Design review of a nanobody against a bacterial toxin 44 domain-containing protein

The target was a bacterial toxin 44 domain-containing protein from Gammaproteobacteria.

Target sequence: MAVPLMPPGVSTLENMAISQSKRIHLKPGSAFAYSWFESQVRAAGPWSYKKQRRQYEAFGNFNYGATGTVLGIPENVLLRAAGVAQTIARTTRPDFGSWWGGEPFGDDPRDQYWIRRGIEYAISQGH

Starting nanobody, numbered sequentially along the chain: EVQLVESGGGVVQPGGSLRLSCAASGFTFSTNLLYWYRQAAGIERELIAAITINGFTLYVDSVKGRFTISRDNSENTMYLQMNSLRAEDTGLYYCARREIDLSRGRFIPGPSSWGQGTLVTVSS

Backbone model:
């Protein structure tokens, strides 16, 4: 599976190991699990790679899908939450639909593609 | 004093096997994430395998299916079983650890401590 360009010194494997370790102490699907994950991936969070440079947008979405899956967040939740974030940031477009509707849930279809690749990567590691 | 001491490196032919060991002391082994990194000449260190505190394993694609990371908490030792070795596996292999701080929302990138490395040479 092709992994997108990673920033120097960054590893999806390390981020997944951190997520797995956090999962031991958080009930999957709990408010605490979602809150912790959000704090990692939000703007200015440690896993907010697409805000650093445009060339890492694919990796940021890939990492979001991979680490969220390891934490036990269902695919549907990950994909729709990205649409919610796009809507809050006022970067959604009419042709992206709505987060409560069908694909791409109010998110950019390119972002949705890389999120799915990240989910698949985590599944390939046994998540 | 934190110590991570790698051993088991050596010279091996392509297709051969080696088992690396990492003996640890000076920290609570059972509560740390453990890693193997490798560094080929002229290249940055690459994380190749990780094992979590409950034994879940992660591998980069280039070693998945050939390498097996494991840990023995009773012996404070981590292992890397390397099978079907290739010339491109040549490099210095480091063990590393990270203590998980469950109370923090942020973390310092990268491992908390590193070993000195053990050399693996795959050569015909």
């Amino acid at each position: 599976m092709a992994v997108p360009l990673m920033p120097p010194g960054v590893s999806t494997l390390e981020n997944m190991a951190i997520s797995q370790s956090k999962r031991i102490h958080l009930k999957p699907g709990s408010a605490f699990a979602y809150s912790w994950f959000e704090s990692q991936v939000r703007a200015a969070g440690p896993w907010s790679y697409k805000k650093q440079r445009r060339q890492y947008e694919a990796f940021g979405n890939f990492n979001y899908g991979a680490t969220g899956t390891v934490l036990g967040i269902p695919e549907n939740v990950l994909l729709r939450a990205a649409g919610v974030a796009q809507t809050i940031a006022r970067t959604t477009r009419p042709d992206f639909g709505s987060w409560w509707g069908g694909e791409p849930f109010g998110d950019d279809p390119r972002d949705q593609y890389w999120i799915r690749r990240g989910i698949e990567y985590a599944i390939s590691q046994g998540h | 004093e934190v110590q991570l001491v790698e051993s088991g490196g050596g010279v091996v032919q392509p297709g051969g096997s080696l088992r690396l060991s990492c003996a640890a002391s000076g920290f609570t082994f059972s509560t740390n994430l453990l890693y193997w990194y490798r560094q080929a000449a002229g290249i940055e260190r690459e994380l190749i395998a990780a094992i979590t505190i409950n034994g879940f394993t992660l591998y980069v694609d280039s070693v998945k299916g050939r390498f097996t990371i494991s840990r023995d908490n009773s012996e404070n030792t981590m292992y890397l079983q390397m099978n079907s070795l290739r010339a491109e596996d040549t490099g210095l292999y480091y063990c590393a650890r990270r203590e998980i701080d469950l109370s923090r929302g942020r973390f310092i990138p990268g491992p908390s401590s590193w070993g000195q490395g053990t050399l693996v040479t795959v050569s015909s």

Every structure and binding outcome described here was predicted by computation, and none was measured.

Design 1. The starting binder, the first incumbent, received I53L+F107Y. Its Ile53 in CDR2 had rested on target Ile24, and its Phe107 in CDR3 on target Ile18 and Pro46. This form of the binder was predicted to grip the target about as tightly, and was not kept. Tyr107 preserved the ring's packing, extended it to target Trp47 and hydrogen-bonded to Asn15 and Trp47, while Leu53 only grazed target Ser21. The new bonds may have added little, or been offset by the lost Ile24 contact.

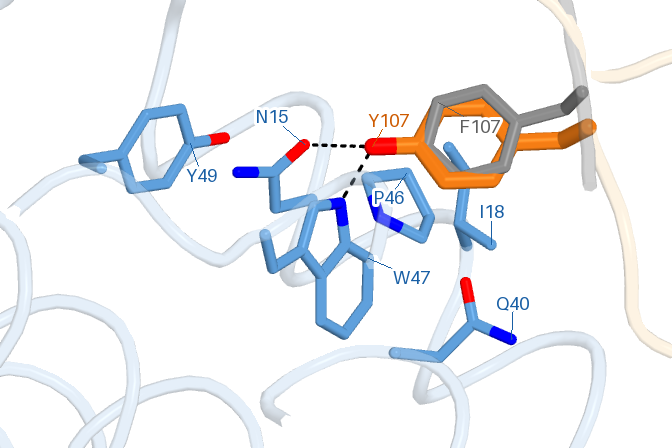
F107Y beside target Asn15, Ile18, Pro46 and Trp47, with the old side chain gray, the new one orange and target residues blue. Dashes in these pictures mark polar contacts in a single prediction; the description keeps to bonds found in a majority of the models.

Design 2. I53L+F56I+L58S altered the binder's CDR2. Ile53 had touched target Ile24, Phe56 had lain against target Gln20, Gly126 and His127, and Leu58 had covered target Leu13, Met16, Ala17 and Gln125. In predicted binding, the variant was impaired, and the incumbent stayed. The binder could not be placed reliably, so its new contacts were unknown. Removing so much nonpolar surface was a plausible cause, though no single mutation could be blamed from this design.

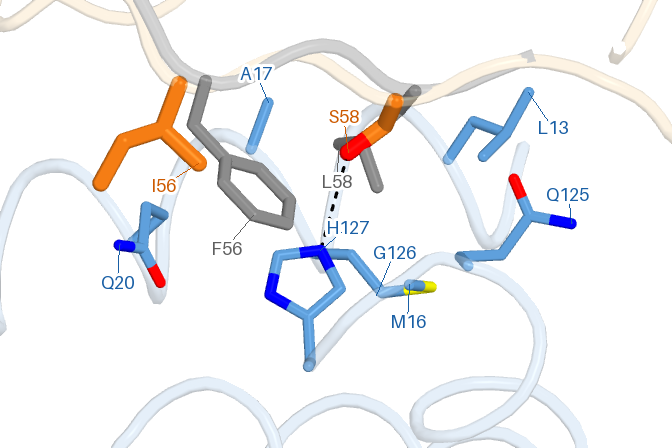
L58S and F56I with target Leu13, Met16, Ala17, Gln20 and Gln125 to His127.

Design 3. L33Q+Y59S replaced Leu33 in CDR1, which had packed against target Ala17 and Ile18, and Tyr59 in CDR2, which had made a backbone hydrogen bond to target Gln125. The pair was expected to lower affinity for the target and was dropped. No dependable model of the complex emerged. A polar glutamine may have suited the nonpolar helix surface poorly, and losing the tyrosine ring may have loosened the binder's backbone.

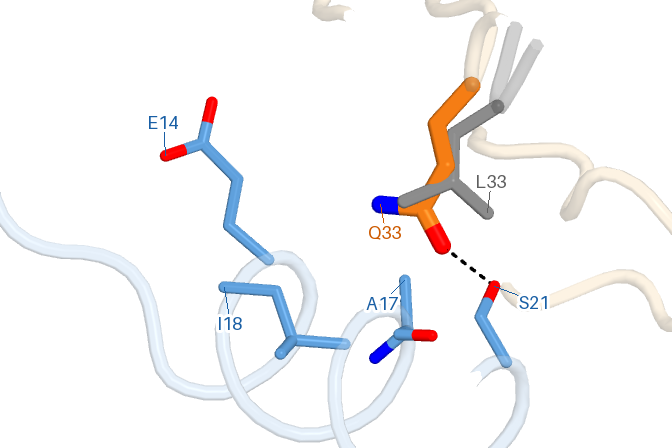
L33Q with target Glu14, Ala17, Ile18 and Ser21.

Design 4. L33I+L58A changed two binder leucines that met at target Ala17, with Leu33 also reaching Ile18 and Leu58 reaching Leu13, Met16 and Gln125. This form was modelled as gripping the target less tightly and was set aside. Its bound position was uncertain. Both replacements were nonpolar, which suggested a problem of shape or size: isoleucine branches closer to the backbone, and alanine is much shorter.

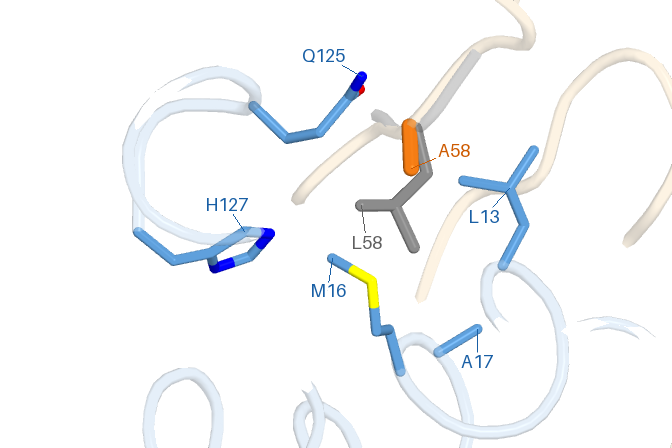
L58A with target Leu13, Met16, Ala17 and Gln125.

Design 5. R106K+P111L lay in the binder's CDR3, where Arg106 had hydrogen-bonded to the backbone of target Ala44 and Pro111 had just brushed target Glu14. Computed binding was impaired, and neither mutation was retained. There was no trustworthy pose to explain why. Lysine might not have reproduced the arginine's bond, or the loop might have become more flexible without its proline.

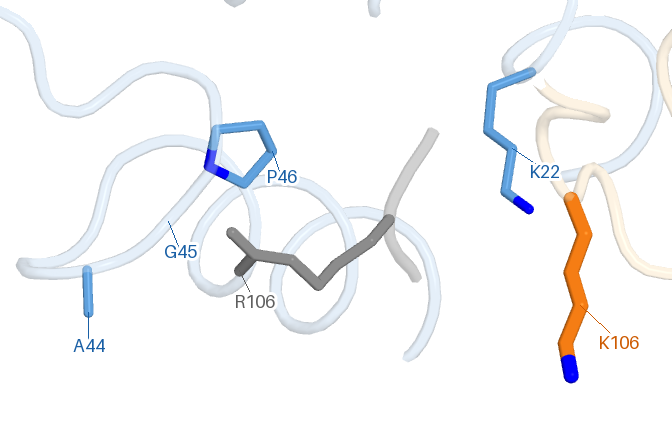
R106K, laid onto the incumbent's pose, with target Lys22, Ala44, Gly45 and Pro46.

Design 6. F56I alone removed the CDR2 ring that had sat against target Gln20, Gly126 and His127. The mutation was expected to lower affinity, so Phe56 remained. The variant could not be positioned with any certainty. A flat aromatic ring probably spanned the space between the target's helix and its chain end better than a compact, branched side chain. This mutation may also have contributed to the loss in design 2.

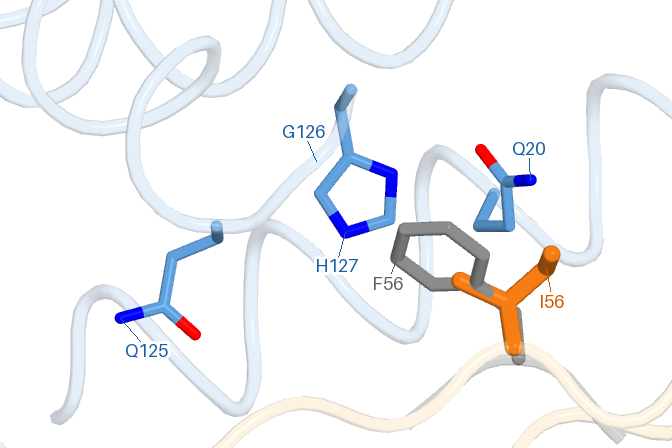
F56I with target Gln20, Gln125, Gly126 and His127.

Design 7. I100P put proline into CDR3 in place of an isoleucine that had leaned on target Ser21. The I100P form was predicted to hold the target about as tightly, leaving the incumbent in place. Pro100 made no consistent contact with the target. The isoleucine's contact therefore seemed to be worth little, and the loop apparently tolerated a more constrained backbone there.

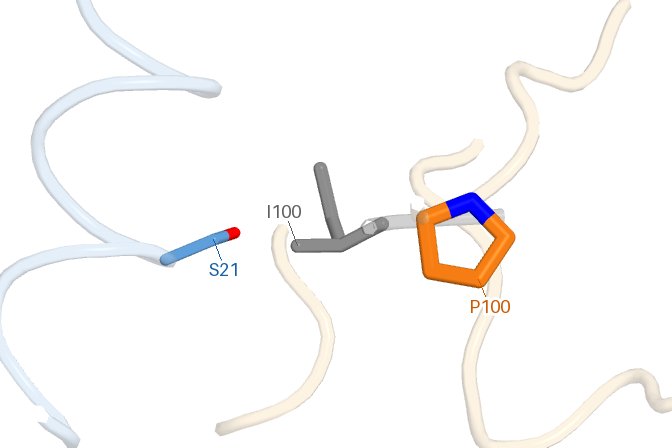
I100P with target Ser21.

Design 8. Y35F removed the hydroxyl from Tyr35 in CDR1, which had packed against target Glu14. Predicted binding was improved, and the variant became the incumbent. Phe35 had no persistent target contact, but binder Ile100 gained packing with target Ile18, and binder Leu102 with target Ser21. The benefit may have been indirect, with the smaller side chain letting CDR3 settle differently against the helix.

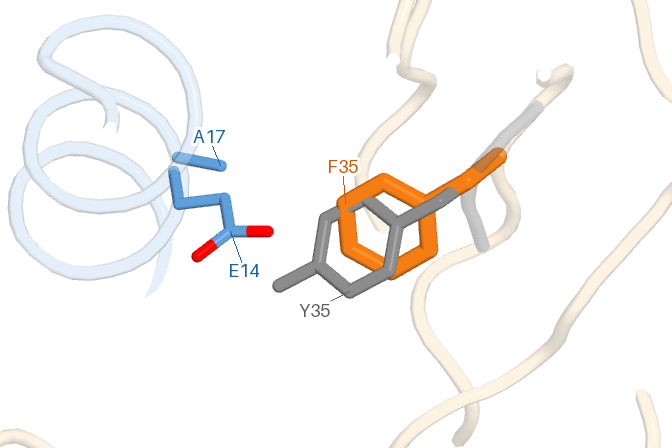
Y35F with target Glu14 and Ala17.

Design 9. L58S was made alone on the new incumbent, whose Leu58 in CDR2 had covered target Leu13, Met16, Ala17 and Gln125. It was expected to lower affinity sharply and was not adopted. No reliable bound arrangement was found. With the rest of this binder unchanged, a small polar serine presumably could not make up for the leucine's packing on a largely nonpolar patch.

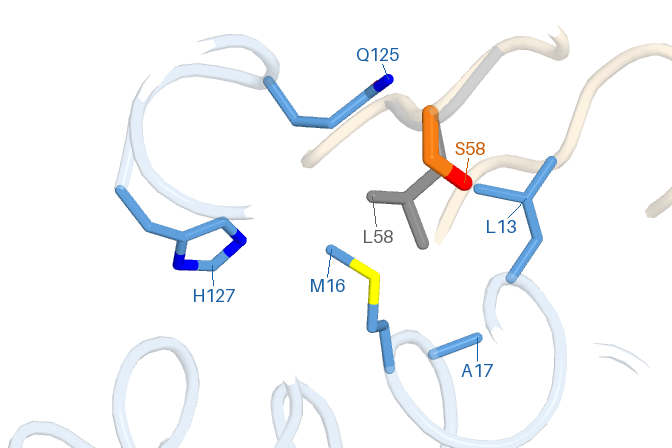
L58S, laid onto the incumbent's pose, with target Leu13, Met16, Ala17, Gln125 and His127.

Design 10. R98K+G105D changed two CDR3 residues. Arg98, salt-bridged to target Glu14 at the start, had no lasting contact in the incumbent, and Gly105 only skimmed target Ile18, Trp36, Gln40 and Trp47. This form was predicted to grip more tightly and became the incumbent. Lys98 packed against Glu14 and formed a salt bridge with it, while Asp105 rested on Trp36 and made backbone hydrogen bonds to Trp36 and Gln40. Elsewhere, binder Lys64 bonded to target Ser124, the Arg104 backbone bonded to target Lys22, and Arg106 met target Pro46. Binder Ile53 and Ile100 lost their packing with Ile24 and Ile18, respectively. Better polar anchoring probably outweighed those losses, but the design did not separate the two mutations.

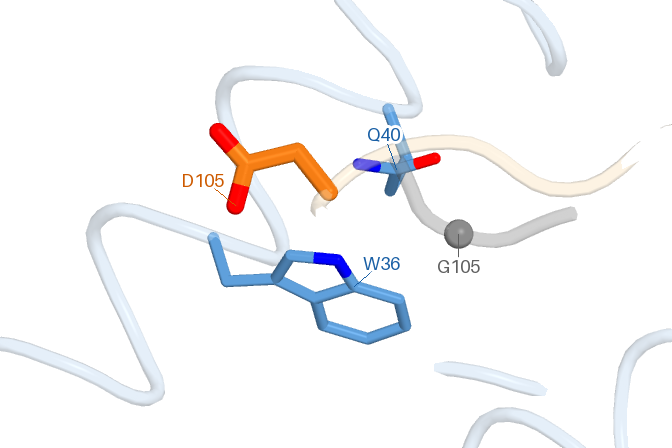
G105D with target Trp36 and Gln40, the earlier binder laid onto the variant's pose.

Design 11. I53L was tried alone in CDR2, where Ile53 no longer made regular contact with the target. Modelled binding was essentially unchanged, and the incumbent stood. Leu53 touched target Ser21 only lightly, as in design 1, so the swap probably buried too little surface to matter.

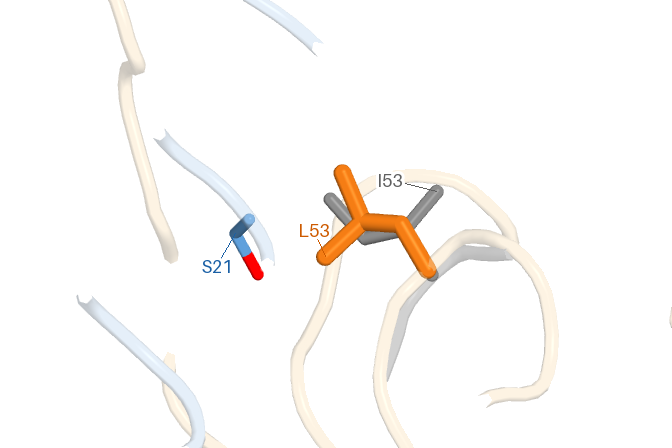
I53L with target Ser21.

Design 12. F35Y+T52A+L58S restored the CDR1 tyrosine and shortened two CDR2 side chains. Phe35 had by now come to rest on target Glu14, Thr52 had touched target Ala17 and Gln20 and hydrogen-bonded to the latter, and Leu58 had covered the patch around target Leu13 and Met16. The combination was expected to leave affinity roughly intact and was not carried forward. Tyr35 packed against and hydrogen-bonded to Glu14, Ala52 kept only Ala17, and Ser58 bonded to target His127. Binder Ile53 gained packing and a backbone bond with target Ser21, and Leu33 regained target Ile18. Unlike in design 9, Ser58 was tolerated. The smaller Ala52 may have let CDR2 reseat, although Tyr35 or the inherited CDR3 mutations could also have compensated.

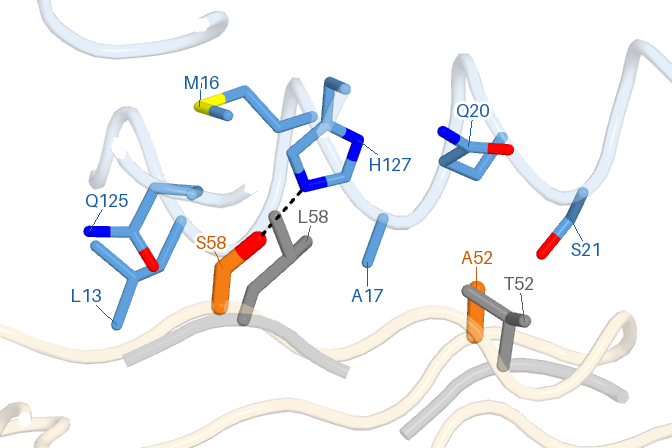
L58S and T52A with target Leu13, Met16, Ala17, Gln20, Ser21 and His127.

Design 13. L102R introduced a charge into CDR3, where Leu102 had packed against target Ser21 and His25 and made a backbone hydrogen bond to Lys22. The L102R form was predicted to grip less tightly and was discarded. Arg102 kept the backbone bond and the His25 packing and added a hydrogen bond to His25, but it left Ser21, and binder Asp105 lost its backbone bond to target Trp36. New packing by binder Leu33 on Ile18 and Ile53 on Ile24 was apparently not enough. A positive charge near target Lys22 and Arg23 may have fitted less well than a nonpolar side chain.

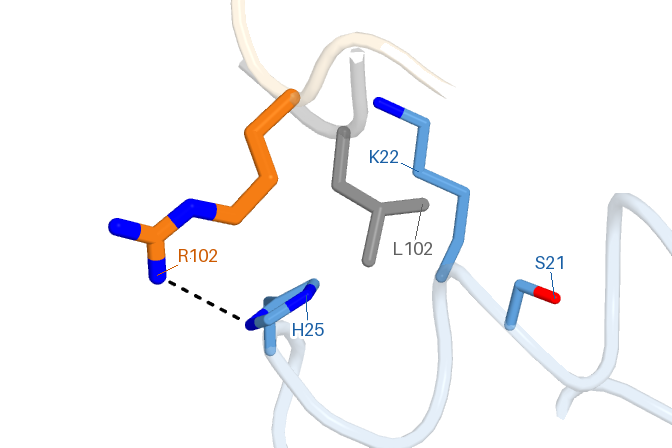
L102R with target Ser21, Lys22 and His25.

Design 14. T52A+I53L+L58S was confined to CDR2. Thr52 had engaged target Ala17 and Gln20, Ile53 had lacked a stable partner, and Leu58 had lain over target Leu13, Met16, Ala17 and Gln125. Computed binding was improved, making this the incumbent. Ala52 sat on Ala17, Leu53 packed against target Ser21 and bonded to it through the backbone, and Ser58 bonded to target His127. Binder Asn54 gained hydrogen bonds to the backbone and side chain of Gln20, and Leu33 regained target Ile18. Since I53L alone had been neutral and L58S alone harmful in an earlier binder, the mutations probably worked together to refit the loop. Design 12 differed at both 35 and 53, so Leu53 could not take sole credit.

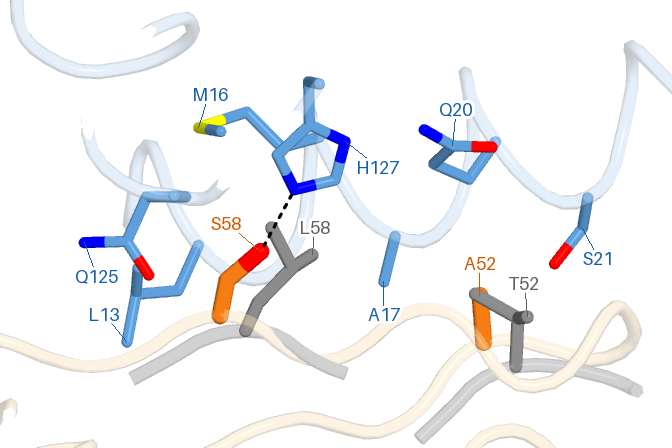
L58S and T52A with target Leu13, Ala17, Gln20, Ser21, Gln125 and His127.

Design 15. K98R returned arginine to the CDR3 position where lysine had packed against target Glu14 and formed a salt bridge. The reversion was expected to lower affinity, and Lys98 stayed. Arg98 made the same kinds of contact with Glu14, and binder Leu53 gained target Ile24. However, binder Arg104 and Phe107 lost their hold on target Lys22, and Gly110 lost its backbone bond to Glu14. This isolated a preference for lysine in this background, perhaps because arginine's bulkier tip displaced the surrounding loop.

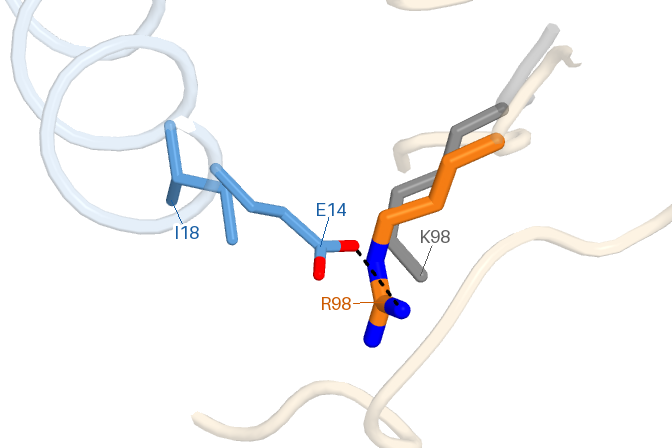
K98R with target Glu14 and Ile18.

The best binder overall was design 14, carrying Y35F+T52A+I53L+L58S+R98K+G105D. It was predicted to bind far better than the starting nanobody, although its interface was modelled with only moderate confidence.

Final sequence: EVQLVESGGGVVQPGGSLRLSCAASGFTFSTNLLFWYRQAAGIERELIAAIALNGFTSYVDSVKGRFTISRDNSENTMYLQMNSLRAEDTGLYYCARKEIDLSRDRFIPGPSSWGQGTLVTVSS

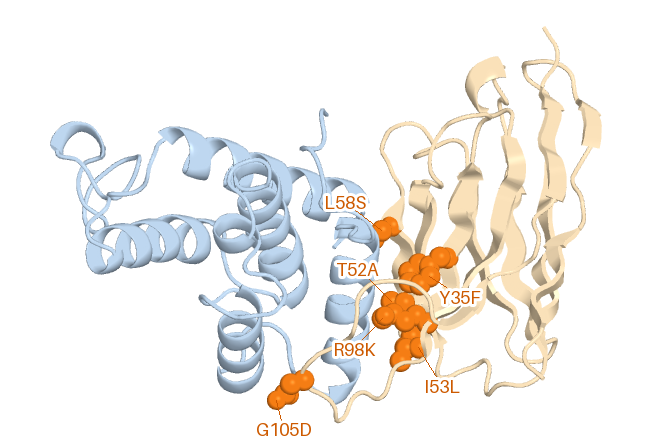
The final complex, with the target pale blue, the binder pale orange and side chains that differ from the start as orange spheres.

On this target, the predictions favored a binder that followed the helical stretch from Leu13 to His25 and also reached Trp36, Gln40 and the chain end. Nonpolar binder side chains supplied much of the packing: Leu47 and Val60 on target Leu13, Leu33 on Ala17 and Ile18, Phe56 on Gln20 and His127, Phe107 on Ile18 and Lys22, and Leu102 around Ser21 and His25. Target Glu14 was best met by lysine at binder position 98, with phenylalanine at 35. Asp105 bonded to the target through its backbone, though its own contribution was never isolated. In CDR2, small residues at 52 and 58 were favored as a set with Leu53, alongside a polar Asn54 facing target Gln20.

The predictions argued against arginine at binder positions 98 and 102, isoleucine at 56, and shrinking Leu58 without accompanying changes. Mutations at 33, 59, 106 and 111 fared poorly too, but were tested only in pairs. Added hydrogen bonds did not reliably improve predicted binding, and the fit of each whole loop appeared to matter more.